# Side-chain swaps in a nanobody against a PqqD family protein

The target is a PqqD family protein from Sphingomonadaceae: MSELKLDSIVRRNPEMVSADMDGEMVMMSIEDSAYYGLNAVGSNLWEAMEEPVSVTALCDHVTRNFDIDLATCQSDVMELLTDLRERNLVQLAG

The starting binder is a nanobody (VHH): EVQLVESGGGLVQAGGSLRLSCAASGFSVSLANTYWYRQAPGKEREWVAAILIFGRTYYADSVKGRFTISRDNSKNTVYLQMNSLKPEDTAVYYCNVDLLIAPPGENDYWGQGTQVTVSS

Predicted structure:
């Protein structure tokens, strides 16, 4: 799996079927026969990746919505995106 | 398997300090909101402190300035440092997590609790 960089563009996997259930996003991967639930933080980020977006832009989004400093944000967002990519929920785009 | 194990409780004199630990396995604490709750005998469980994904912390008014929640990702552990303890802090303290991602309906987990007793 290629390494994420701050200028990387990411997008949520369009093959996932999803529904919002009272602030919890429930998703199904037909390909992997797997179901996932995202908490409120995860659901916020899932919506932010509906269209291709840079890691930098995601960090800006997170700093505004969760009131954290940029350096901490970049590290945490990278770890989160790496986990989501391993689950095939997020892809590199463009 | 997701597991939370609290430790660090005990008997302490009023004005003293304790540090509670919530050791996690089966997930990364950096990818969860973590909460401390407490329940005194005959009372409802009450929220005490939170450390969220991305590190922001919150405290109940009754503990602000005395308690500090923190996270050590290398040890996959969340701590509650409790200073200036009062008899009214006597309770069983529970660690609770809200996982970023889990099978649907399986985002919420609780530890078994650790007893804190503050004598006057």
């Amino acid at each position: 799996m290629s390494e994420l960089k701050l200028d990387s563009i990411v997008r949520r996997n369009p093959e996932m079927v999803s529904a919002d259930m009272d602030g919890e996003m429930v998703m199904m991967s037909i390909e992997d026969s797997a179901y996932y639930g995202l908490n409120a933080v995860g659901s916020n980020l899932w919506e932010a990746m509906e269209e291709p977006v840079s890691v930098t832009a995601l960090c800006d989004h997170v700093t505004r919505n969760f009131d954290i400093d940029l350096a901490t944000c970049q590290s945490d967002v990278m770890e989160l995106l790496t986990d989501l990519r391993e689950r095939n929920l997020v892809q590199l785009a463009g | 398997e997701v597991q939370l194990v609290e430790s660090g409780g005990g008997l302490v004199q009023a004005g003293g300090s304790l540090r509670l630990s919530c050791a996690a396995s089966g997930f990364s604490v950096s990818l969860a909101n973590t909460y401390w709750y407490r329940q005194a005998p005959g009372k409802e469980r009450e929220w005490v402190a939170a450390i969220l994904i991305f590190g922001r912390t919150y405290y109940a008014d009754s503990v602000k300035g005395r308690f500090t929640i923190s996270r050590d990702n290398s040890k996959n552990t969340v701590y509650l440092q409790m200073n200036s303890l009062k008899p009214e802090d006597t309770a069983v303290y529970y660690c609770n997590v809200d996982l970023l991602i889990a099978p649907p309906g399986e985002n919420d987990y609780w530890g078994q609790g650790t007893q804190v007793t503050v004598s006057s």

Residues are numbered sequentially along each chain, without an antibody numbering scheme. The target site combines a largely hydrophobic helical face (Val41, Leu45, Val77, Leu80) with a stretch from Tyr35 to Asn39, bordered by acidic Glu24, Asp67 and Glu79. The binder's CDR1 and CDR2 meet the helical face, while CDR3 follows that stretch.

All structures here are computed, and each effect comes from comparing predicted interfaces rather than from measurement. Each step makes one swap in the reference, meaning the best design so far.

## 1. Arg56 to Trp

The Arg56 to Trp variant is predicted to lose affinity. In CDR2, arginine lies against the target's Asp67 and forms a salt bridge with it. The variant cannot be placed with confidence, but the likely cost is the missing positive charge.

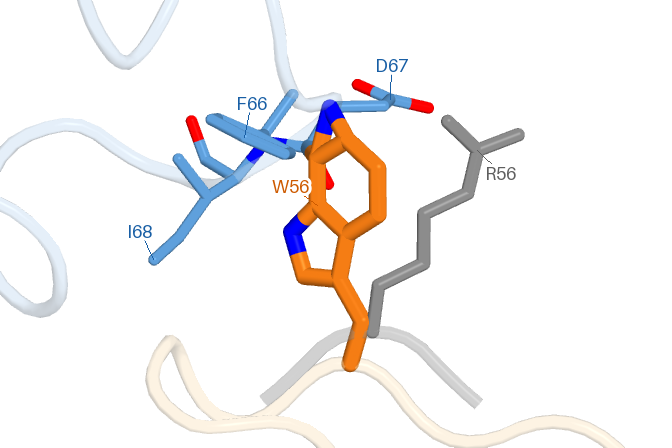
Arg56 to Trp near the target's Phe66, Asp67 and Ile68, with the old side chain gray, the new one orange and target residues blue. In every panel, a dashed line is a polar contact in that particular model; the text counts only contacts that most of the models share.

## 2. Ile53 to Trp

With tryptophan at CDR2 position 53, modelled binding deteriorates. Isoleucine rests on the target's Val41, and the variant has no reliable pose. Both side chains are hydrophobic, so the broad, rigid indole may simply be the wrong shape.

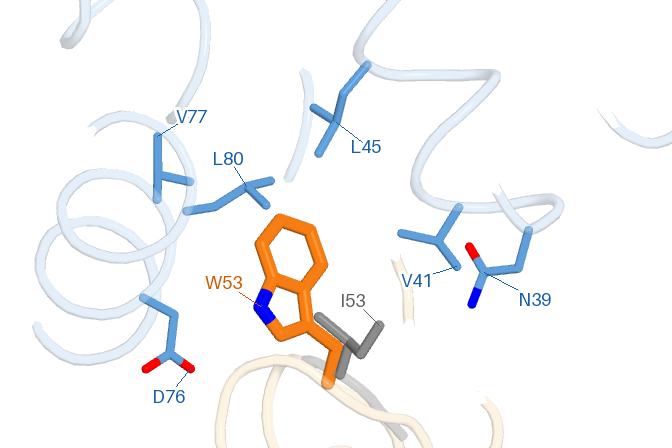
Ile53 to Trp near the target's Asn39, Val41, Leu45 and Leu80.

## 3. Leu99 to His

Introducing histidine for Leu99 decreases predicted affinity. This CDR3 residue hydrogen-bonds to the target's Asn39 through its backbone, which histidine could also do. With the variant's placement uncertain, the contacts don't explain the loss.

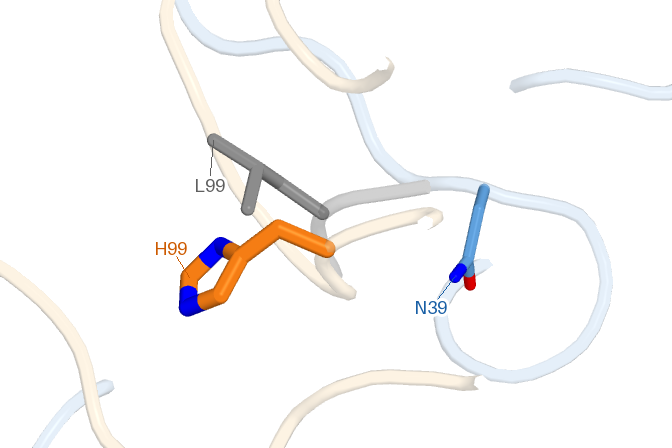
Leu99 to His beside the target's Asn39.

## 4. Asp98 to Ser

The Asp98 to Ser variant is expected to bind more weakly. In CDR3, aspartate makes a backbone hydrogen bond to the target's Asn39 and also nestles against it. No trustworthy pose emerges for serine, which is shorter and uncharged and may support that contact less well.

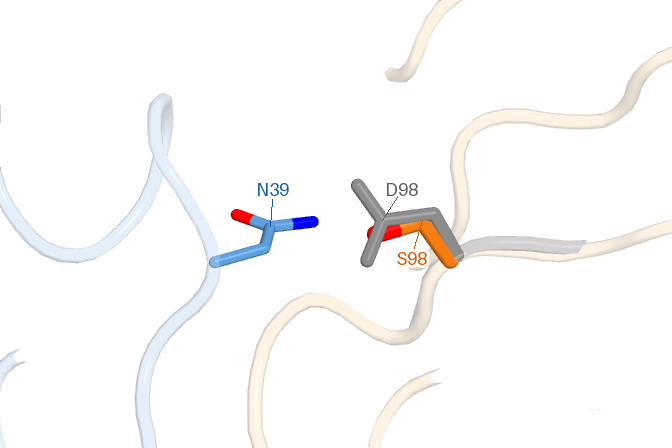
Asp98 to Ser beside the target's Asn39.

## 5. Ser28 to Arg

For Ser28 to Arg, predicted binding improves. The CDR1 serine's hydrogen bond to the target's Glu79 becomes a salt bridge. A long, positive side chain suits a carboxylate, which plausibly accounts for the gain. Arg28 goes into the reference.

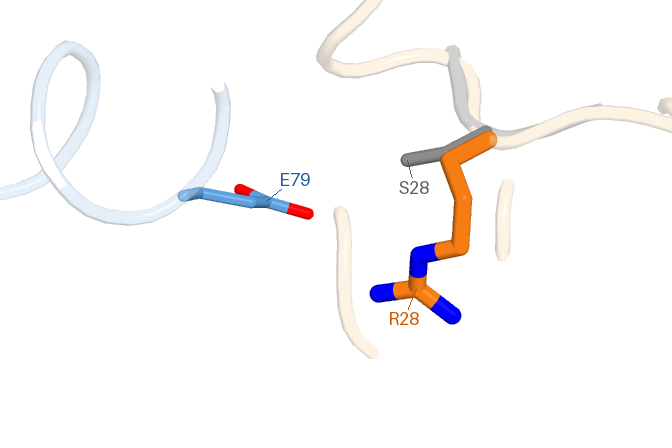
Ser28 to Arg beside the target's Glu79.

## 6. Phe54 to Tyr

Putting tyrosine in place of Phe54 lowers computed affinity. This CDR2 ring sits among the target's Val41, Leu45, Val62, Phe66, Ile68, Asp76, Val77 and Leu80. The variant's position is unresolved, but a hydroxyl in this mostly nonpolar pocket would probably be crowded or short of a hydrogen-bond partner.

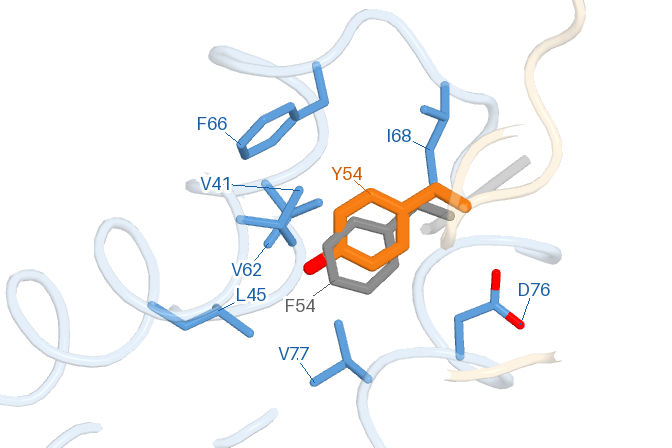
Phe54 to Tyr among the target's Val41, Leu45, Val62, Phe66, Ile68, Asp76 and Val77.

## 7. Ala102 to Leu

The Ala102 to Leu variant is predicted to lose a great deal of affinity. The CDR3 alanine pairs backbone to backbone with the target's Gly37, and the leucine version gives no dependable pose. Such pairing brings the chains close, perhaps leaving little room for a larger side chain.

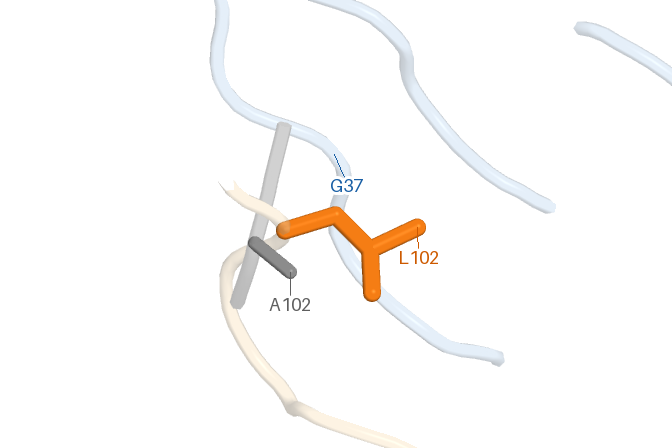
Ala102 to Leu beside the target's Gly37.

## 8. Asn107 to Gly

With Asn107 to Gly, modelled binding weakens. The CDR3 asparagine hydrogen-bonds to the backbone of the target's Gly37. The variant's docking is uncertain, but glycine has no side chain to make that bond and may also loosen the loop.

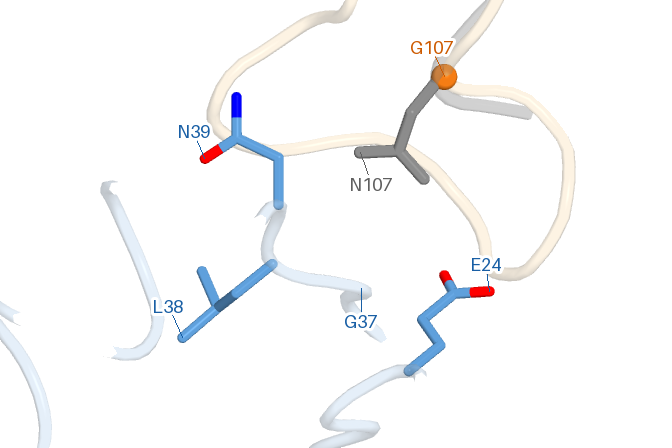
Asn107 to Gly near the target's Glu24, Gly37, Leu38 and Asn39.

## 9. Ile101 to Gln

Introducing glutamine for Ile101 sharply decreases predicted affinity. In CDR3, isoleucine lies against the target's Tyr36, Leu38 and Arg87. The variant finds no convincing pose, and a flexible polar amide is probably a poor substitute for branched hydrocarbon on this patch.

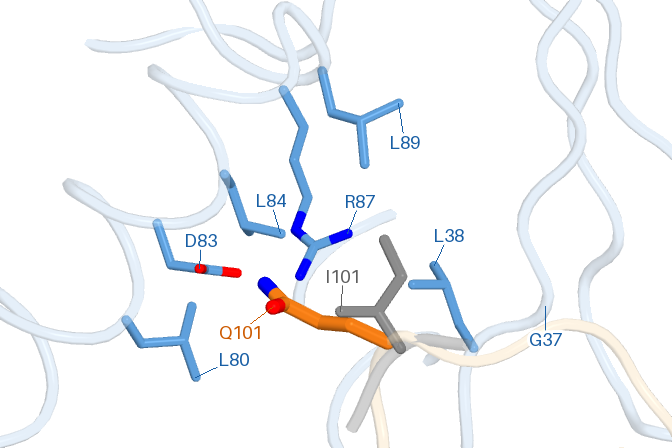
Ile101 to Gln, laid onto the earlier design's pose, near the target's Leu38, Leu80, Leu84 and Arg87.

## 10. Leu100 to Ala

The Leu100 to Ala variant is expected to lose affinity. This CDR3 leucine pairs its backbone with that of the target's Asn39 and presses against Val41, Gly42 and Leu80. The variant is not reliably placed. Alanine could keep the backbone bond, so lost hydrophobic bulk is the likelier cause.

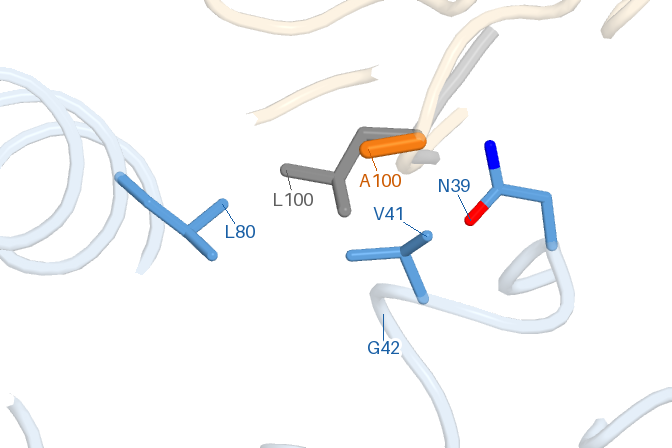
Leu100 to Ala near the target's Asn39, Val41, Gly42 and Leu80.

## 11. Leu100 to Pro

With proline at the same position, predicted binding deteriorates badly, and again the pose is in doubt. Proline lacks leucine's reach, has no backbone NH and restricts the chain's angles. It could therefore disturb both the packing and the pairing with the target's Asn39.

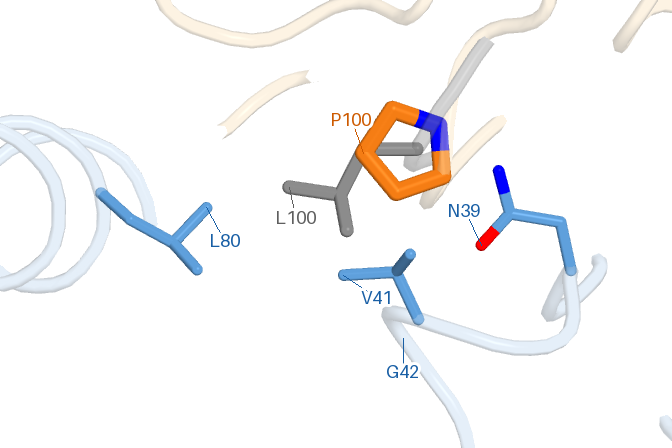
Leu100 to Pro near the target's Asn39, Val41, Gly42 and Leu80.

## 12. Leu100 to Gly

Swapping Leu100 to Gly greatly reduces computed affinity and leaves no credible pose. Glycine offers no side chain to the target's Val41 or Leu80, and it adds flexibility. Alanine's smaller loss suggests that backbone shape matters here as well as bulk.

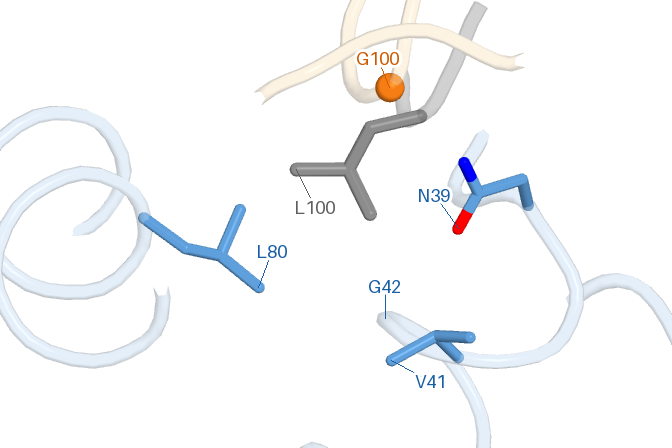
Leu100 to Gly near the target's Asn39, Val41, Gly42 and Leu80.

## 13. Arg28 to Thr

The Arg28 to Thr variant is predicted to bind less tightly. Its placement is unclear, but threonine cannot reproduce arginine's salt bridge to the target's Glu79. Both small hydroxyl residues tried here trail arginine, which points to charge, reach or both.

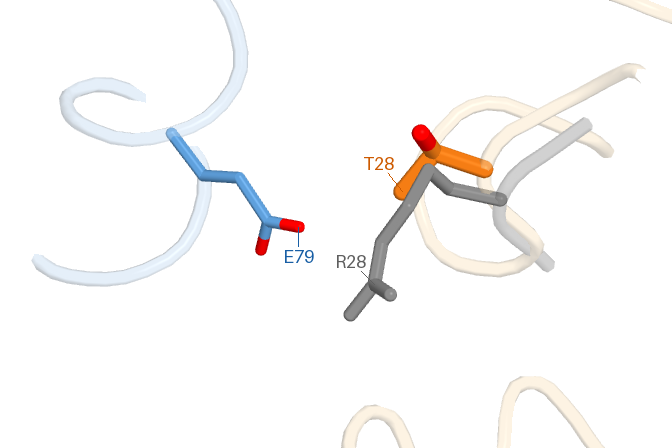
Arg28 to Thr beside the target's Glu79.

## 14. Leu99 to Tyr

For Leu99 to Tyr, modelled binding falls steeply, with no settled pose. Leucine's backbone bond to the target's Asn39 does not explain this. Since histidine also loses, a ring with a polar group may fit poorly here or alter the shape of CDR3.

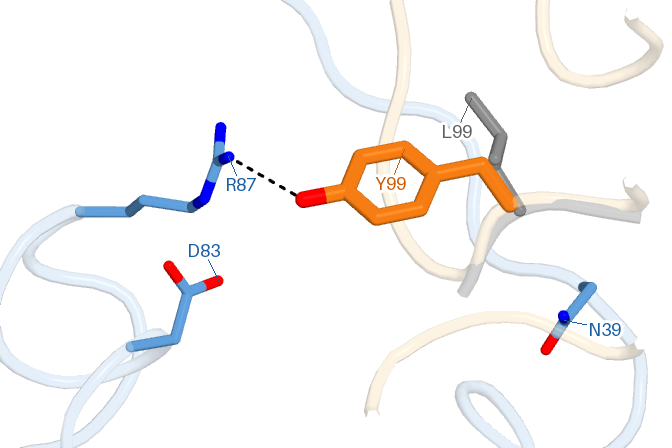
Leu99 to Tyr near the target's Asn39, Asp83 and Arg87.

## 15. Ala102 to Asp

Introducing aspartate for Ala102 strongly decreases predicted affinity, and the variant cannot be positioned reliably. Hydrophobic leucine and charged aspartate both fare much worse than alanine. The shared problem is probably their size, next to the backbone pairing with the target's Gly37.

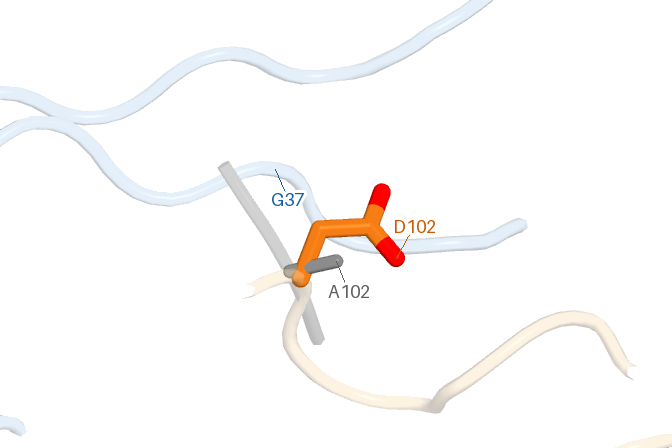
Ala102 to Asp beside the target's Gly37.

## 16. Asn107 to His

The Asn107 to His variant is expected to gain affinity. Asparagine's bond to the backbone of the target's Gly37 gives way to a hydrogen bond with Glu24, and the ring lies against Gly37, Leu38 and Asn39. The backbone of the binder's Gly105 also picks up a bond to the target's Glu24.

Imidazole seems to suit this spot by offering both a polar group and a flat packing surface, neither of which a glycine side chain supplies. His107 joins Arg28 in the reference.

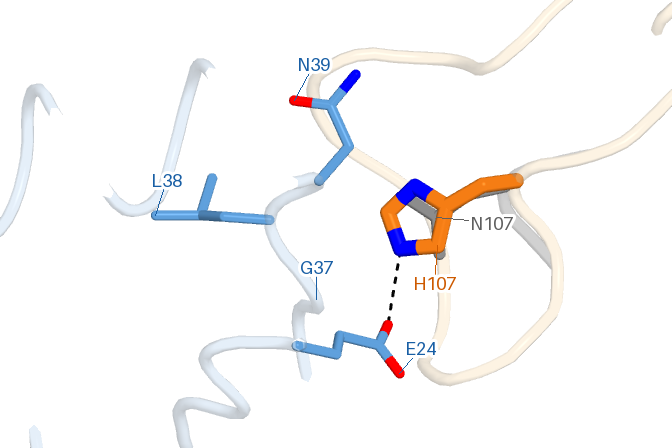
Asn107 to His near the target's Glu24, Gly37, Leu38 and Asn39.

## 17. Ile53 to Val

With Ile53 to Val, predicted binding deteriorates sharply. Valine still touches the target's Val41, but packing is lost elsewhere: binder Arg56 on target Asp67, binder Leu100 on target Val41, and binder Pro104 on target Val26. Removing a single carbon may change how the whole nanobody sits. Given that tryptophan also loses, this position appears to need a close fit.

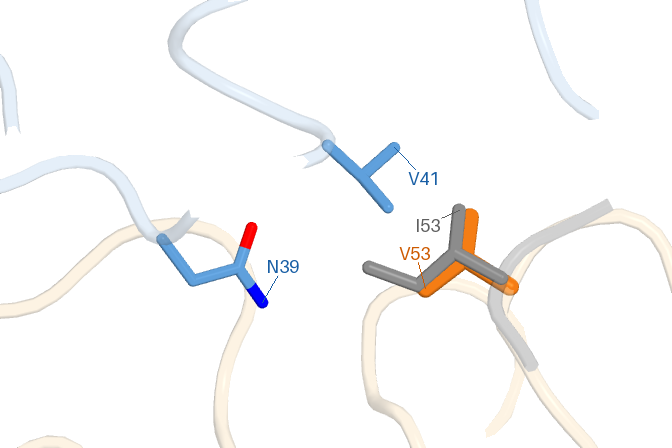
Ile53 to Val near the target's Asn39 and Val41.

## 18. Leu52 to Pro

Introducing proline for Leu52 increases predicted affinity. Neither residue makes a persistent contact with the target, yet the binder's Arg56 gains a backbone-to-backbone hydrogen bond with the target's Asp67. The effect is probably indirect, with proline holding CDR2 in a shape that favors this pairing. Pro52 is kept.

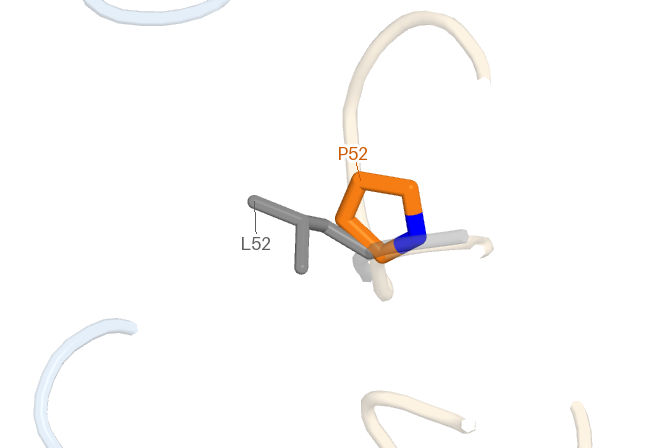
Leu52 to Pro, with no target residue close enough to be drawn.

## The resulting design

The best design overall carries Ser28 to Arg, Leu52 to Pro and Asn107 to His: EVQLVESGGGLVQAGGSLRLSCAASGFRVSLANTYWYRQAPGKEREWVAAIPIFGRTYYADSVKGRFTISRDNSKNTVYLQMNSLKPEDTAVYYCNVDLLIAPPGEHDYWGQGTQVTVSS

It is predicted to bind far better than the start, although confidence in its interface is only moderate. The salt bridge from binder Arg28 to target Glu79 is not among its steady contacts, so that interaction is uncertain. The binder's Ser30 still hydrogen-bonds to that glutamate.

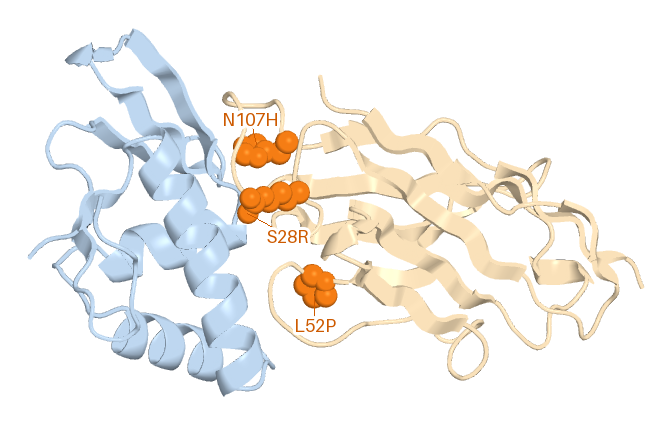
The final complex, with the target pale blue, the binder pale orange and the side chains that differ from the start as orange spheres.

## What this target wants from a binder

The predictions favor a closely fitted hydrophobic core: binder Phe54 in the target's helical pocket, Ile53 and Leu100 against the target's Val41, and Ile101 against its Tyr36 and Leu38. They also favor a CDR3 backbone paired with the target's Gly37 and Asn39, with the binder keeping Asp98, Leu99 and a small alanine at 102.

Around that core, the target's acidic residues are best matched by binder Arg56 for Asp67, His107 for Glu24 and, less certainly, Arg28 for Glu79. Proline at binder position 52 appears to help by shaping CDR2.

In the binder, the predictions argue against adding polarity at 54 or 101, resizing 53, shrinking 100, enlarging 102 or putting polar rings at 99. They also disfavor giving up either arginine's charge, and placing glycine at 100 or 107 or proline at 100.